# Tracing mutations in a minibinder against an iron-sulfur subunit

The binder covered a patch of loops, short helices and strands on the iron-sulfur subunit of L-aspartate semialdehyde sulfurtransferase. This surface mixed glutamates and cysteines with aliphatic and aromatic side chains.

Target sequence: MSMKIKICIPTERIQNPIISETIVETGILLNIMVANIDSTYGELIADVKDSRFARIKKALESRGAIVAILDRPIHRDEEECVECGACISVCPMNVYSFDETWSLCVDEKKCIQCGMCIKMCPHGALKLGE

Starting binder, 91 residues: NREAFLKFYKSIKVSEETLKKFADKVKKLADEIEKKEGKIKKLKELIDKKGLNLYELALIVVFEWAEYKDYRKEIKELLKLIKKEMKKNNQ

Modelled complex:
């Protein structure tokens, strides 16, 4: 069992190798799916085993990171959505599919918050979650 | 962005009968929008003039008509007609 977590590295910590230090300290592997890091801010989406989350969160937070579970990474407004399927064709993680009744299904746990589906959707039906 | 959408709808094979039904329903909905909004006369002419294929019609319905929020339900129902063919193409 694994979960996706969001790790934010604030500006005052960006000069420190807090991800590497945490892995060395804990021995806990992070499967990094997305990384947006520059000289002022860092944001990572990673997979970690459920049983390891408490330890990795504590170790990262002790180094100044902000750690949250990415529980609902994407939200679909069903009233705005016309279920056109454009998001299916653009999503690299296969978050979207049609079921037997041609309704759009959203497997939220697959989402890595890349934002491609939001840019694609002409009806503004998709929003990033927390 | 529209290229990913076009790639998706280009992969859908539909019968000429299904395409005709879709086009007729698109034109019927265009008439309804034109009557209510009063500013869409060019959309109906475009549909008639071009002899549009499936993905061109879908592009109009999904993107060009997005501003007509009162018609989202009708658009959603209209798109169901062509979505059924995706299951057949993937078998």
């Amino acid at each position: 069992m694994s979960m996706k977590i969001k790790i934010c590295i604030p500006t005052e910590r960006i000069q420190n190798p807090i991800i590497s230090e945490t892995i060395v300290e804990t021995g806990i592997l992070l499967n990094i799916m997305v990384a947006n890091i520059d000289s002022t801010y860092g944001e990572l989406i990673a997979d970690v085993k459920d049983s390891r989350f408490a330890r990795i969160k504590k170790a990262l937070e002790s180094r100044g990171a902000i750690v949250a579970i990415l529980d609902r990474p994407i939200h679909r407004d069903e009233e705005e959505c016309v279920e056109c399927g454009a998001c299916i064709s653009v999503c690299p993680m296969n978050v979207y599919s049609f079921d037997e009744t041609w309704s759009l299904c959203v497997d939220e746990k697959k989402c890595i918050q890349c934002g491609m589906c939001i840019k694609m959707c002409p009806h503004g039906a998709l929003k990033l979650g927390e | 962005n529209r290229e990913a959408f076009l790639k998706f709808y280009k992969s859908i094979k539909v019968s000429e009968e299904t395409l005709k039904k879709f086009a007729d329903k698109v034109k019927k909905l265009a008439d309804e929008i034109e009557k209510k909004e009063g500013k869409i006369k060019k959309l109906k002419e475009l549909i008639d003039k071009k002899g549009l294929n499936l993905y061109e019609l879908a592009l109009i319905v999904v993107f060009e008509w997005a501003e007509y929020k009162d018609y989202r339900k009708e658009i959603k129902e209209l798109l169901k007609l062509i979505k059924k063919e995706m299951k057949k193409n993937n078998q």

The binder's N-terminal loop and helix 1 lay against target A86, S89 and F98. Helix 4 met target C84 and P122, while helix 5 ran from target E80 to target W102. Throughout, residues belong to the binder unless marked as the target's.

All structures and binding effects here were computed, so experiments might show something different. Each variant was made from, and compared with, the best design up to that point, called the reference.

## 1. M86F

Given M86F in helix 5, the variant was expected to roughly equal the reference in binding. Methionine and phenylalanine both rested on target W102, and the aromatic ring offered no evident advantage. The starting design remained the reference.

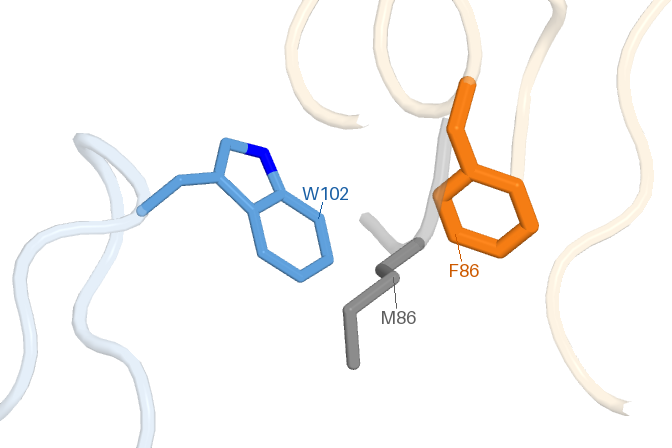
M86F beside target W102, with the old binder laid onto the new pose, the old side chain gray, the new one orange and the target blue. Only one of the repeated predictions is pictured each time, with dashes for its possible hydrogen bonds; some don't hold up in repeat predictions, and the text doesn't count them.

## 2. Y9I

Carrying Y9I in helix 1, the binder was predicted to attach with about equal firmness. Tyrosine had hydrogen-bonded to the backbone of target C84, whereas isoleucine made no lasting contact. F5 and F8 now touched that cysteine, perhaps compensating. Y9 stayed.

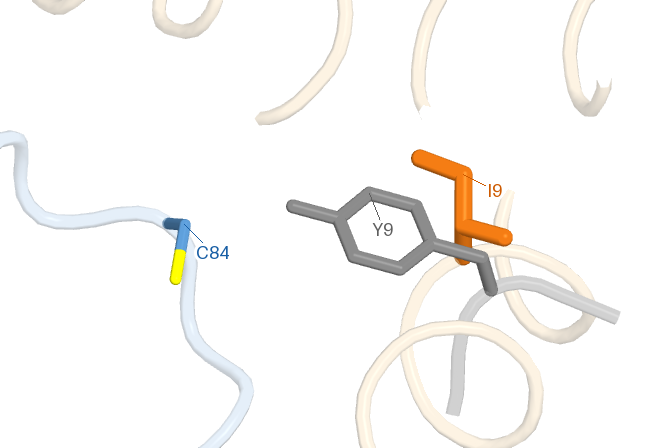
Y9I with target C84.

## 3. F5Y

Once F5Y was made in the N-terminal loop, the binder was modelled to grip more tightly than the reference. Phenylalanine had leaned on target A86. Tyrosine instead lay against target V90 and M120, and its backbone hydrogen-bonded to target S89. Those larger nonpolar side chains plausibly gave the ring a better seat. This variant became the reference.

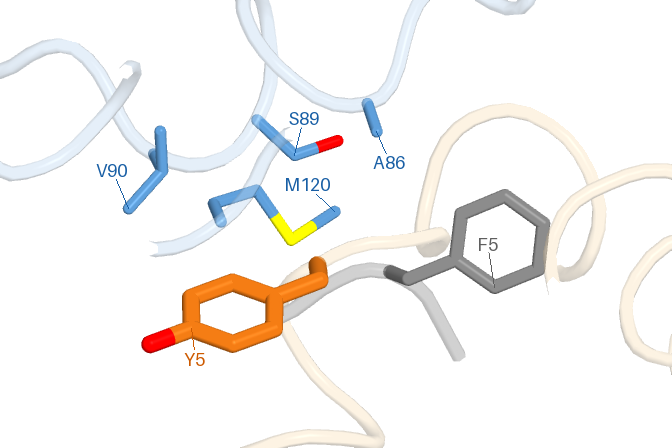
F5Y among target A86, S89, V90 and M120.

## 4. F8P, I12Q and K25Q

Following F8P, I12Q and K25Q, the complex was predicted to be slightly more stable. In helix 1, proline preserved the contact with target F98 and added target I88, a reasonable partner for its compact nonpolar ring. Loop residue Q12 reached target W102, which isoleucine had not, while position 25 in helix 2 stayed off the interface. All three were carried forward, their separate contributions unknown.

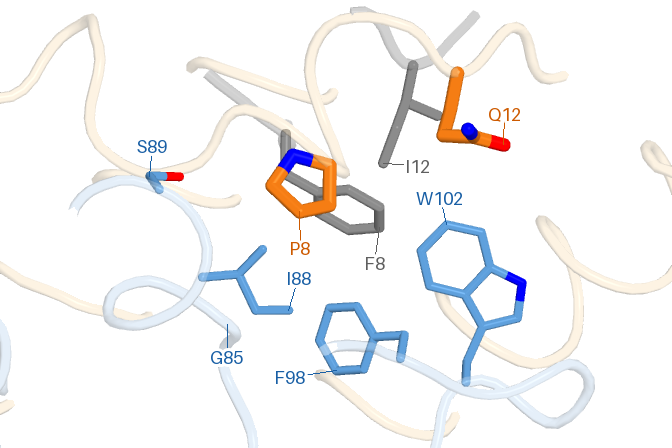
F8P and I12Q with target I88, F98 and W102.

## 5. A30V, Y71F and K83L

Given A30V, Y71F and K83L, the variant was expected to fall far short of the reference in binding. K83 in helix 5 had hydrogen-bonded to the backbone of target E83 and lain against target F98 and W102. A30 in helix 2 and loop residue Y71 had no regular target partners. No reliable bound arrangement emerged to explain the drop, and the set was discarded.

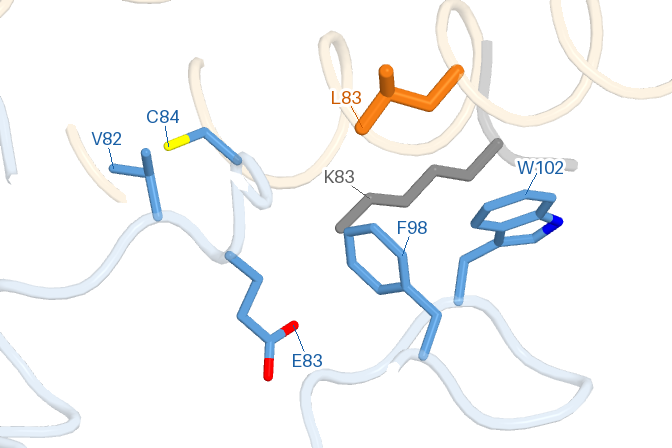
K83L with target E83, F98 and W102.

## 6. Q12G, L52E and K83L

Carrying Q12G, L52E and K83L, the binder was predicted to attach about as firmly as the reference. Glycine gave up target W102, and loop position 52 remained outside the interface. L83 lost lysine's hydrogen bond but still touched target F98 and W102. Leucine's tolerance here suggested that K83L alone did not explain the previous drop. The reference was unchanged.

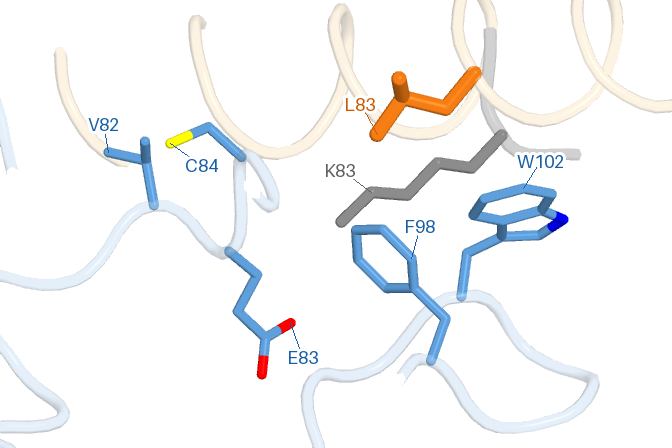
K83L near target V82, E83, C84, F98 and W102.

## 7. K21I, M86I and K87L

Once K21I, M86I and K87L were made, the binder was expected to grip more tightly. Position 21 in helix 2 touched the target neither before nor after. In helix 5, positions 86 and 87 stayed on target W102, and L87 added target T101. P8 and Y9 also reached the tryptophan, suggesting a fuller nonpolar enclosure of its broad indole ring. All three mutations entered the reference.

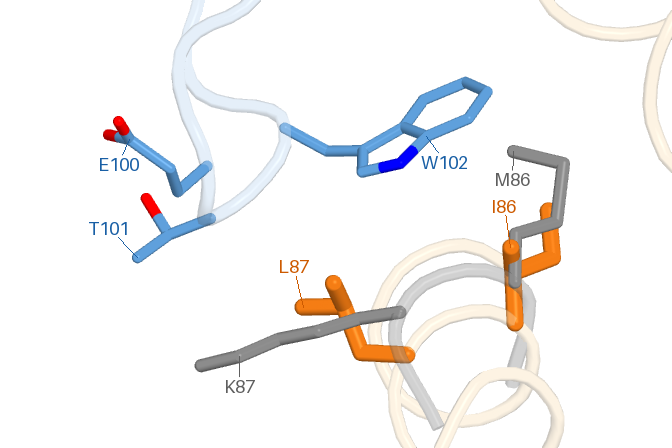
M86I and K87L with target E100, T101 and W102.

## 8. E3Y, K10E and D24N

Following E3Y, K10E and D24N, the modelled complex was about equally stable. Loop position 3, previously unengaged, reached target M120 as Y5 let go of it, apparently an even trade. Positions 10 and 24, in helices 1 and 2, still made no persistent contact. None of the mutations was kept.

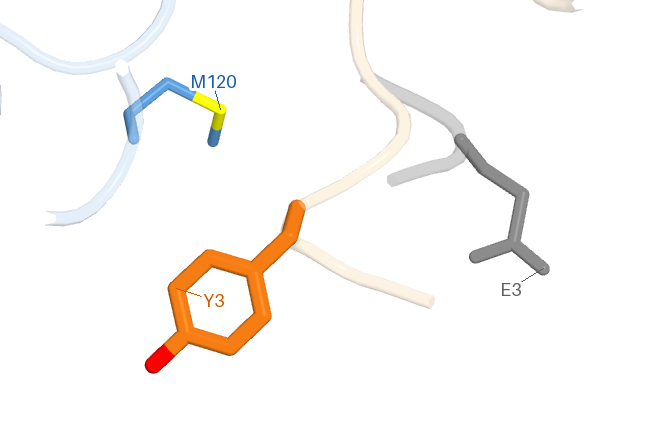
E3Y beside target M120, with the old binder overlaid on the new pose.

## 9. K7P, L78A and L87K

Given K7P, L78A and L87K, predicted binding fell far below that of the reference. K7 in helix 1 had touched target S89 and formed a backbone hydrogen bond to it. In helix 5, L87 had covered target T101 and W102, while L78 had no steady target partner. Proline lacks a backbone NH and both leucine replacements removed hydrophobic surface, but without a dependable complex the cause stayed open. The reference stood.

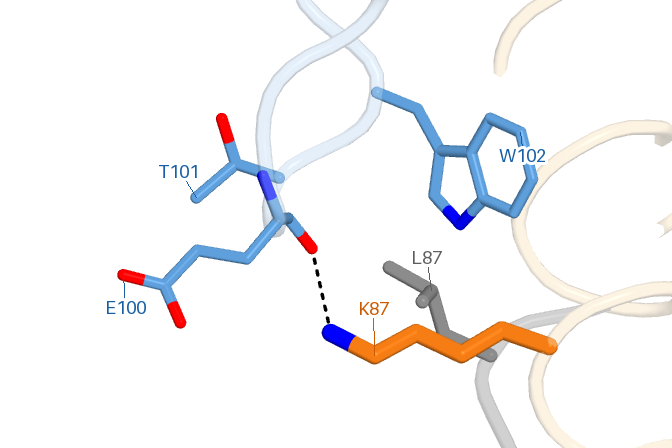
L87K with target E100, T101 and W102.

## 10. Q12R

Carrying Q12R, the binder was predicted to attach far less firmly. The loop glutamine had rested on target W102, but the arginine variant could not be placed with confidence. Since glycine had been tolerated in an earlier combination, arginine's bulk or charge seemed a likelier cause than the loss of glutamine. Q12 was retained.

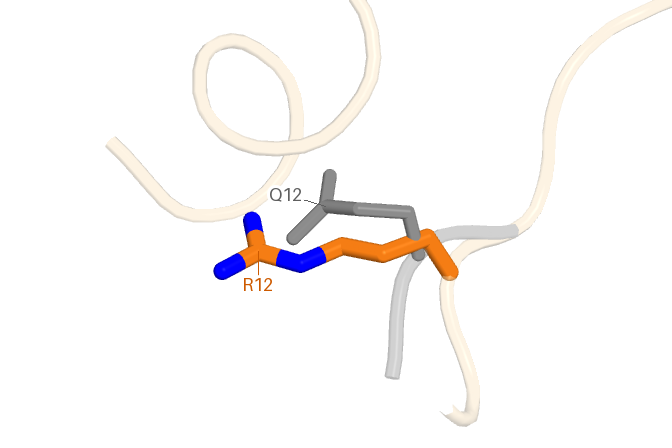
Q12R, with the old binder overlaid on the new pose.

## 11. L6T, Q12V and R72N

Once L6T, Q12V and R72N were made, the binder was expected to grip far more loosely. Loop residues L6 and Q12 had touched target A86 and W102, respectively. R72 in helix 5 had lain along target E80 and V82, hydrogen-bonding to the glutamate's backbone. The shorter replacements may have lacked the reach, though the complex was too uncertain to tell. All were dropped.

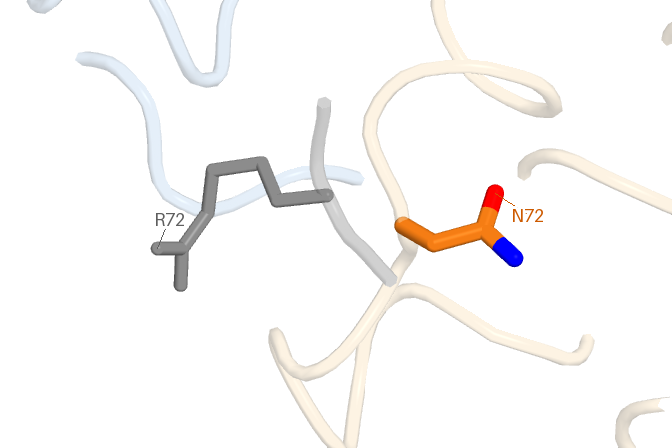
R72N, with the old binder superimposed on the new pose.

## 12. Y5M

Following Y5M, the complex was computed to be slightly more stable. In the reference, this loop tyrosine now touched only target M120, whereas methionine reached both target V90 and M120. Its flexible nonpolar chain may have fitted them more easily than a rigid ring. This variant became the reference.

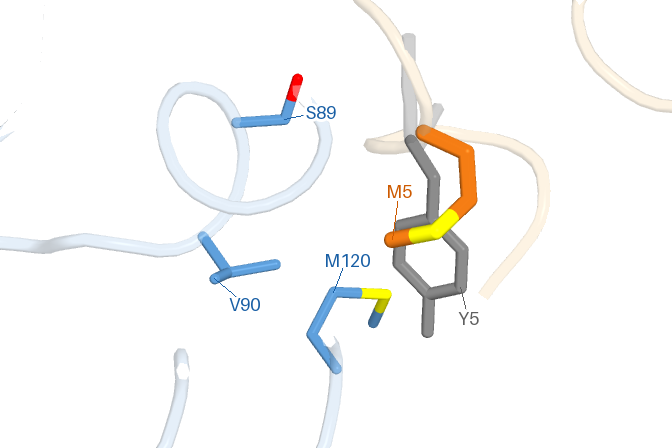
Y5M with target S89, V90 and M120.

## 13. I86M

Given I86M, a reversion in helix 5, the variant was expected to bind far more weakly than the reference. Both residues touched target W102, so that contact alone did not explain the result. Elsewhere, L6 and K7 lost backbone hydrogen bonds to target S89, although M5 gained one and new bonds reached target H123. Branched, less flexible isoleucine may have seated this version of the binder better. I86 stayed.

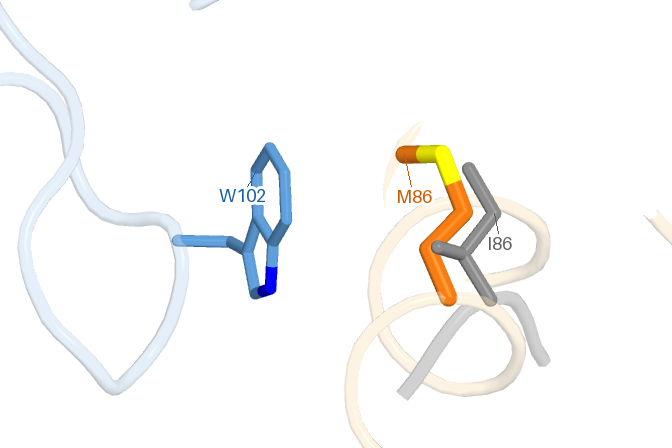
I86M beside target W102.

## 14. L6Q

Carrying L6Q in the N-terminal loop, the binder was predicted to attach less firmly. Leucine had covered target A86 and made a backbone hydrogen bond to target S89, which glutamine only grazed. P8 and Y9 also left target W102. A polar amide probably suited the alanine's methyl group poorly, shifting the neighbouring segment. L6 was retained.

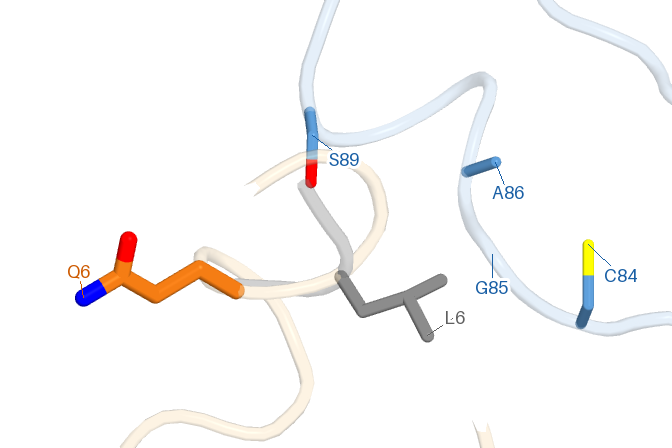
L6Q with target C84, G85, A86 and S89.

## 15. Y9F

Once Y9F was made in helix 1, the modelled grip was about as tight as before. Removing the hydroxyl ended the hydrogen bond to the backbone of target C84, while the ring stayed on target W102. As with Y9I, that bond appeared dispensable. The reference did not change.

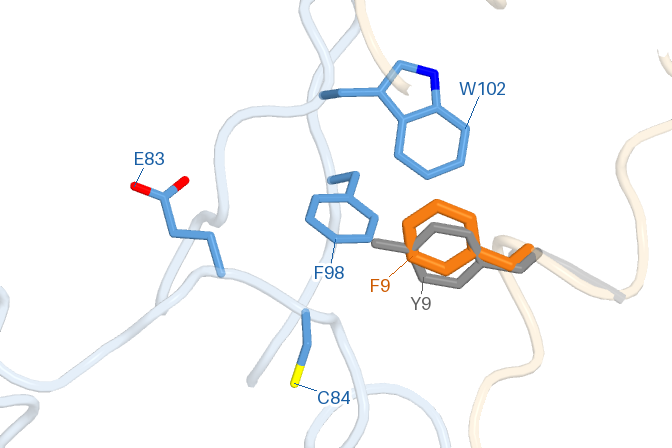
Y9F with target E83, C84, F98 and W102.

## 16. P8L, A66N and L79W

Following P8L, A66N and L79W, the complex was predicted to be far less stable. P8 had nestled against target I88, F98 and W102, A66 in helix 4 against target P122, and L79 in helix 5 against target V82 and C84. Every replacement was larger, making crowding plausible, but no trustworthy structure confirmed it. The set was rejected.

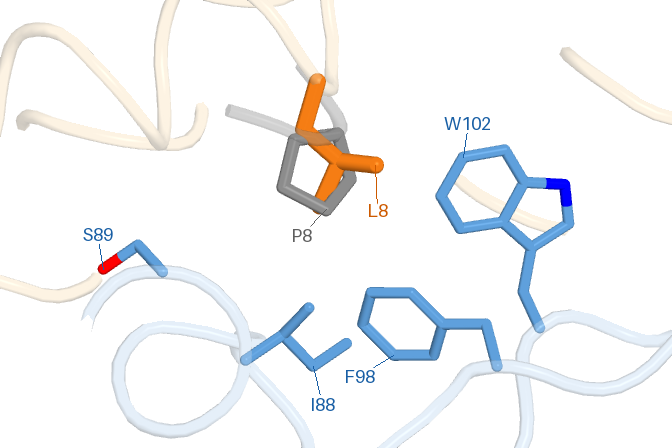
P8L with target I88, S89, F98 and W102.

## 17. A66S, K76V and K83Y

Given A66S, K76V and K83Y, the variant was expected to fall far short of the reference in binding. A66 had touched target P122. In helix 5, K76 had hydrogen-bonded to the backbone of target C81, and K83 to that of target E83 and W102. Valine's side chain cannot donate such bonds and tyrosine has a very different shape, but the binder's uncertain placement prevented assigning blame. None was adopted.

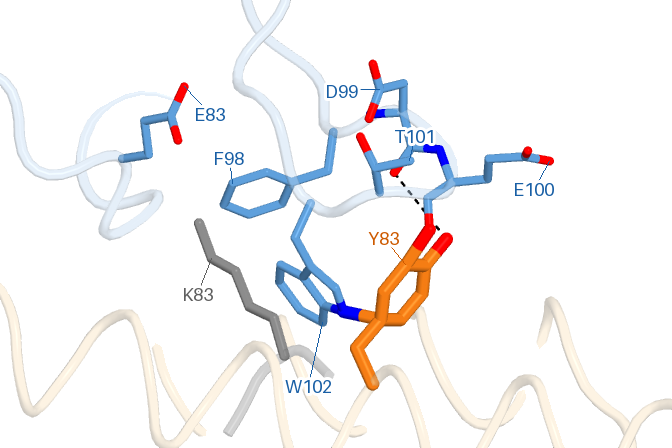
K83Y with target E83, F98 and W102.

## What the predictions favored

The best design was variant 12, carrying F5M, F8P, I12Q, K21I, K25Q, M86I and K87L. It was predicted to bind far better than the start, with moderate confidence in its interface.

Final binder: NREAMLKPYKSQKVSEETLKIFADQVKKLADEIEKKEGKIKKLKELIDKKGLNLYELALIVVFEWAEYKDYRKEIKELLKLIKKEILKNNQ

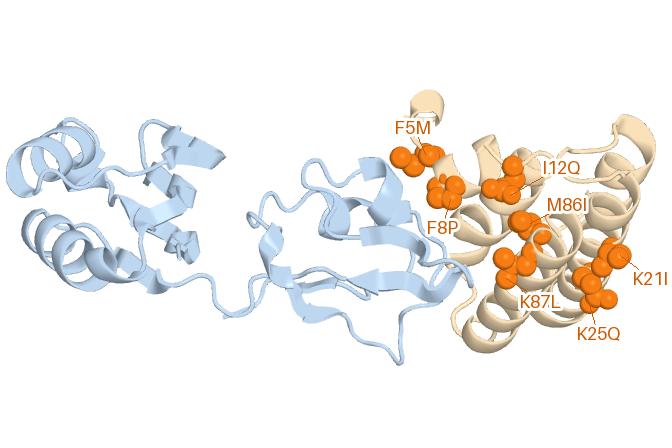
The final complex, with the target pale blue, the binder pale orange and side chains that differ from the start as orange spheres.

The predictions favored largely nonpolar cover around target W102, supplied by P8, Y9, I86 and L87, with Q12 alongside. Isoleucine at 86 had the clearest support, because its reversion was tested alone. They also favored a hydrophobic N-terminal loop, with flexible M5 on target V90 and M120, L6 on target A86, and the backbone of L6 and K7 bonded to target S89.

V62, F63, A66 and L79 provided further nonpolar contact around target C84 and P122. The long, basic R72, K76 and K83 lined the target's acidic loop. None of these was changed alone, so their individual requirements remained uncertain.

The predictions argued against glutamine at 6, arginine at 12 and a return to methionine at 86, and usually against replacing several established contact residues together. Neither the hydroxyl of Y9 nor an added aromatic ring at 3 or 86 showed a clear benefit.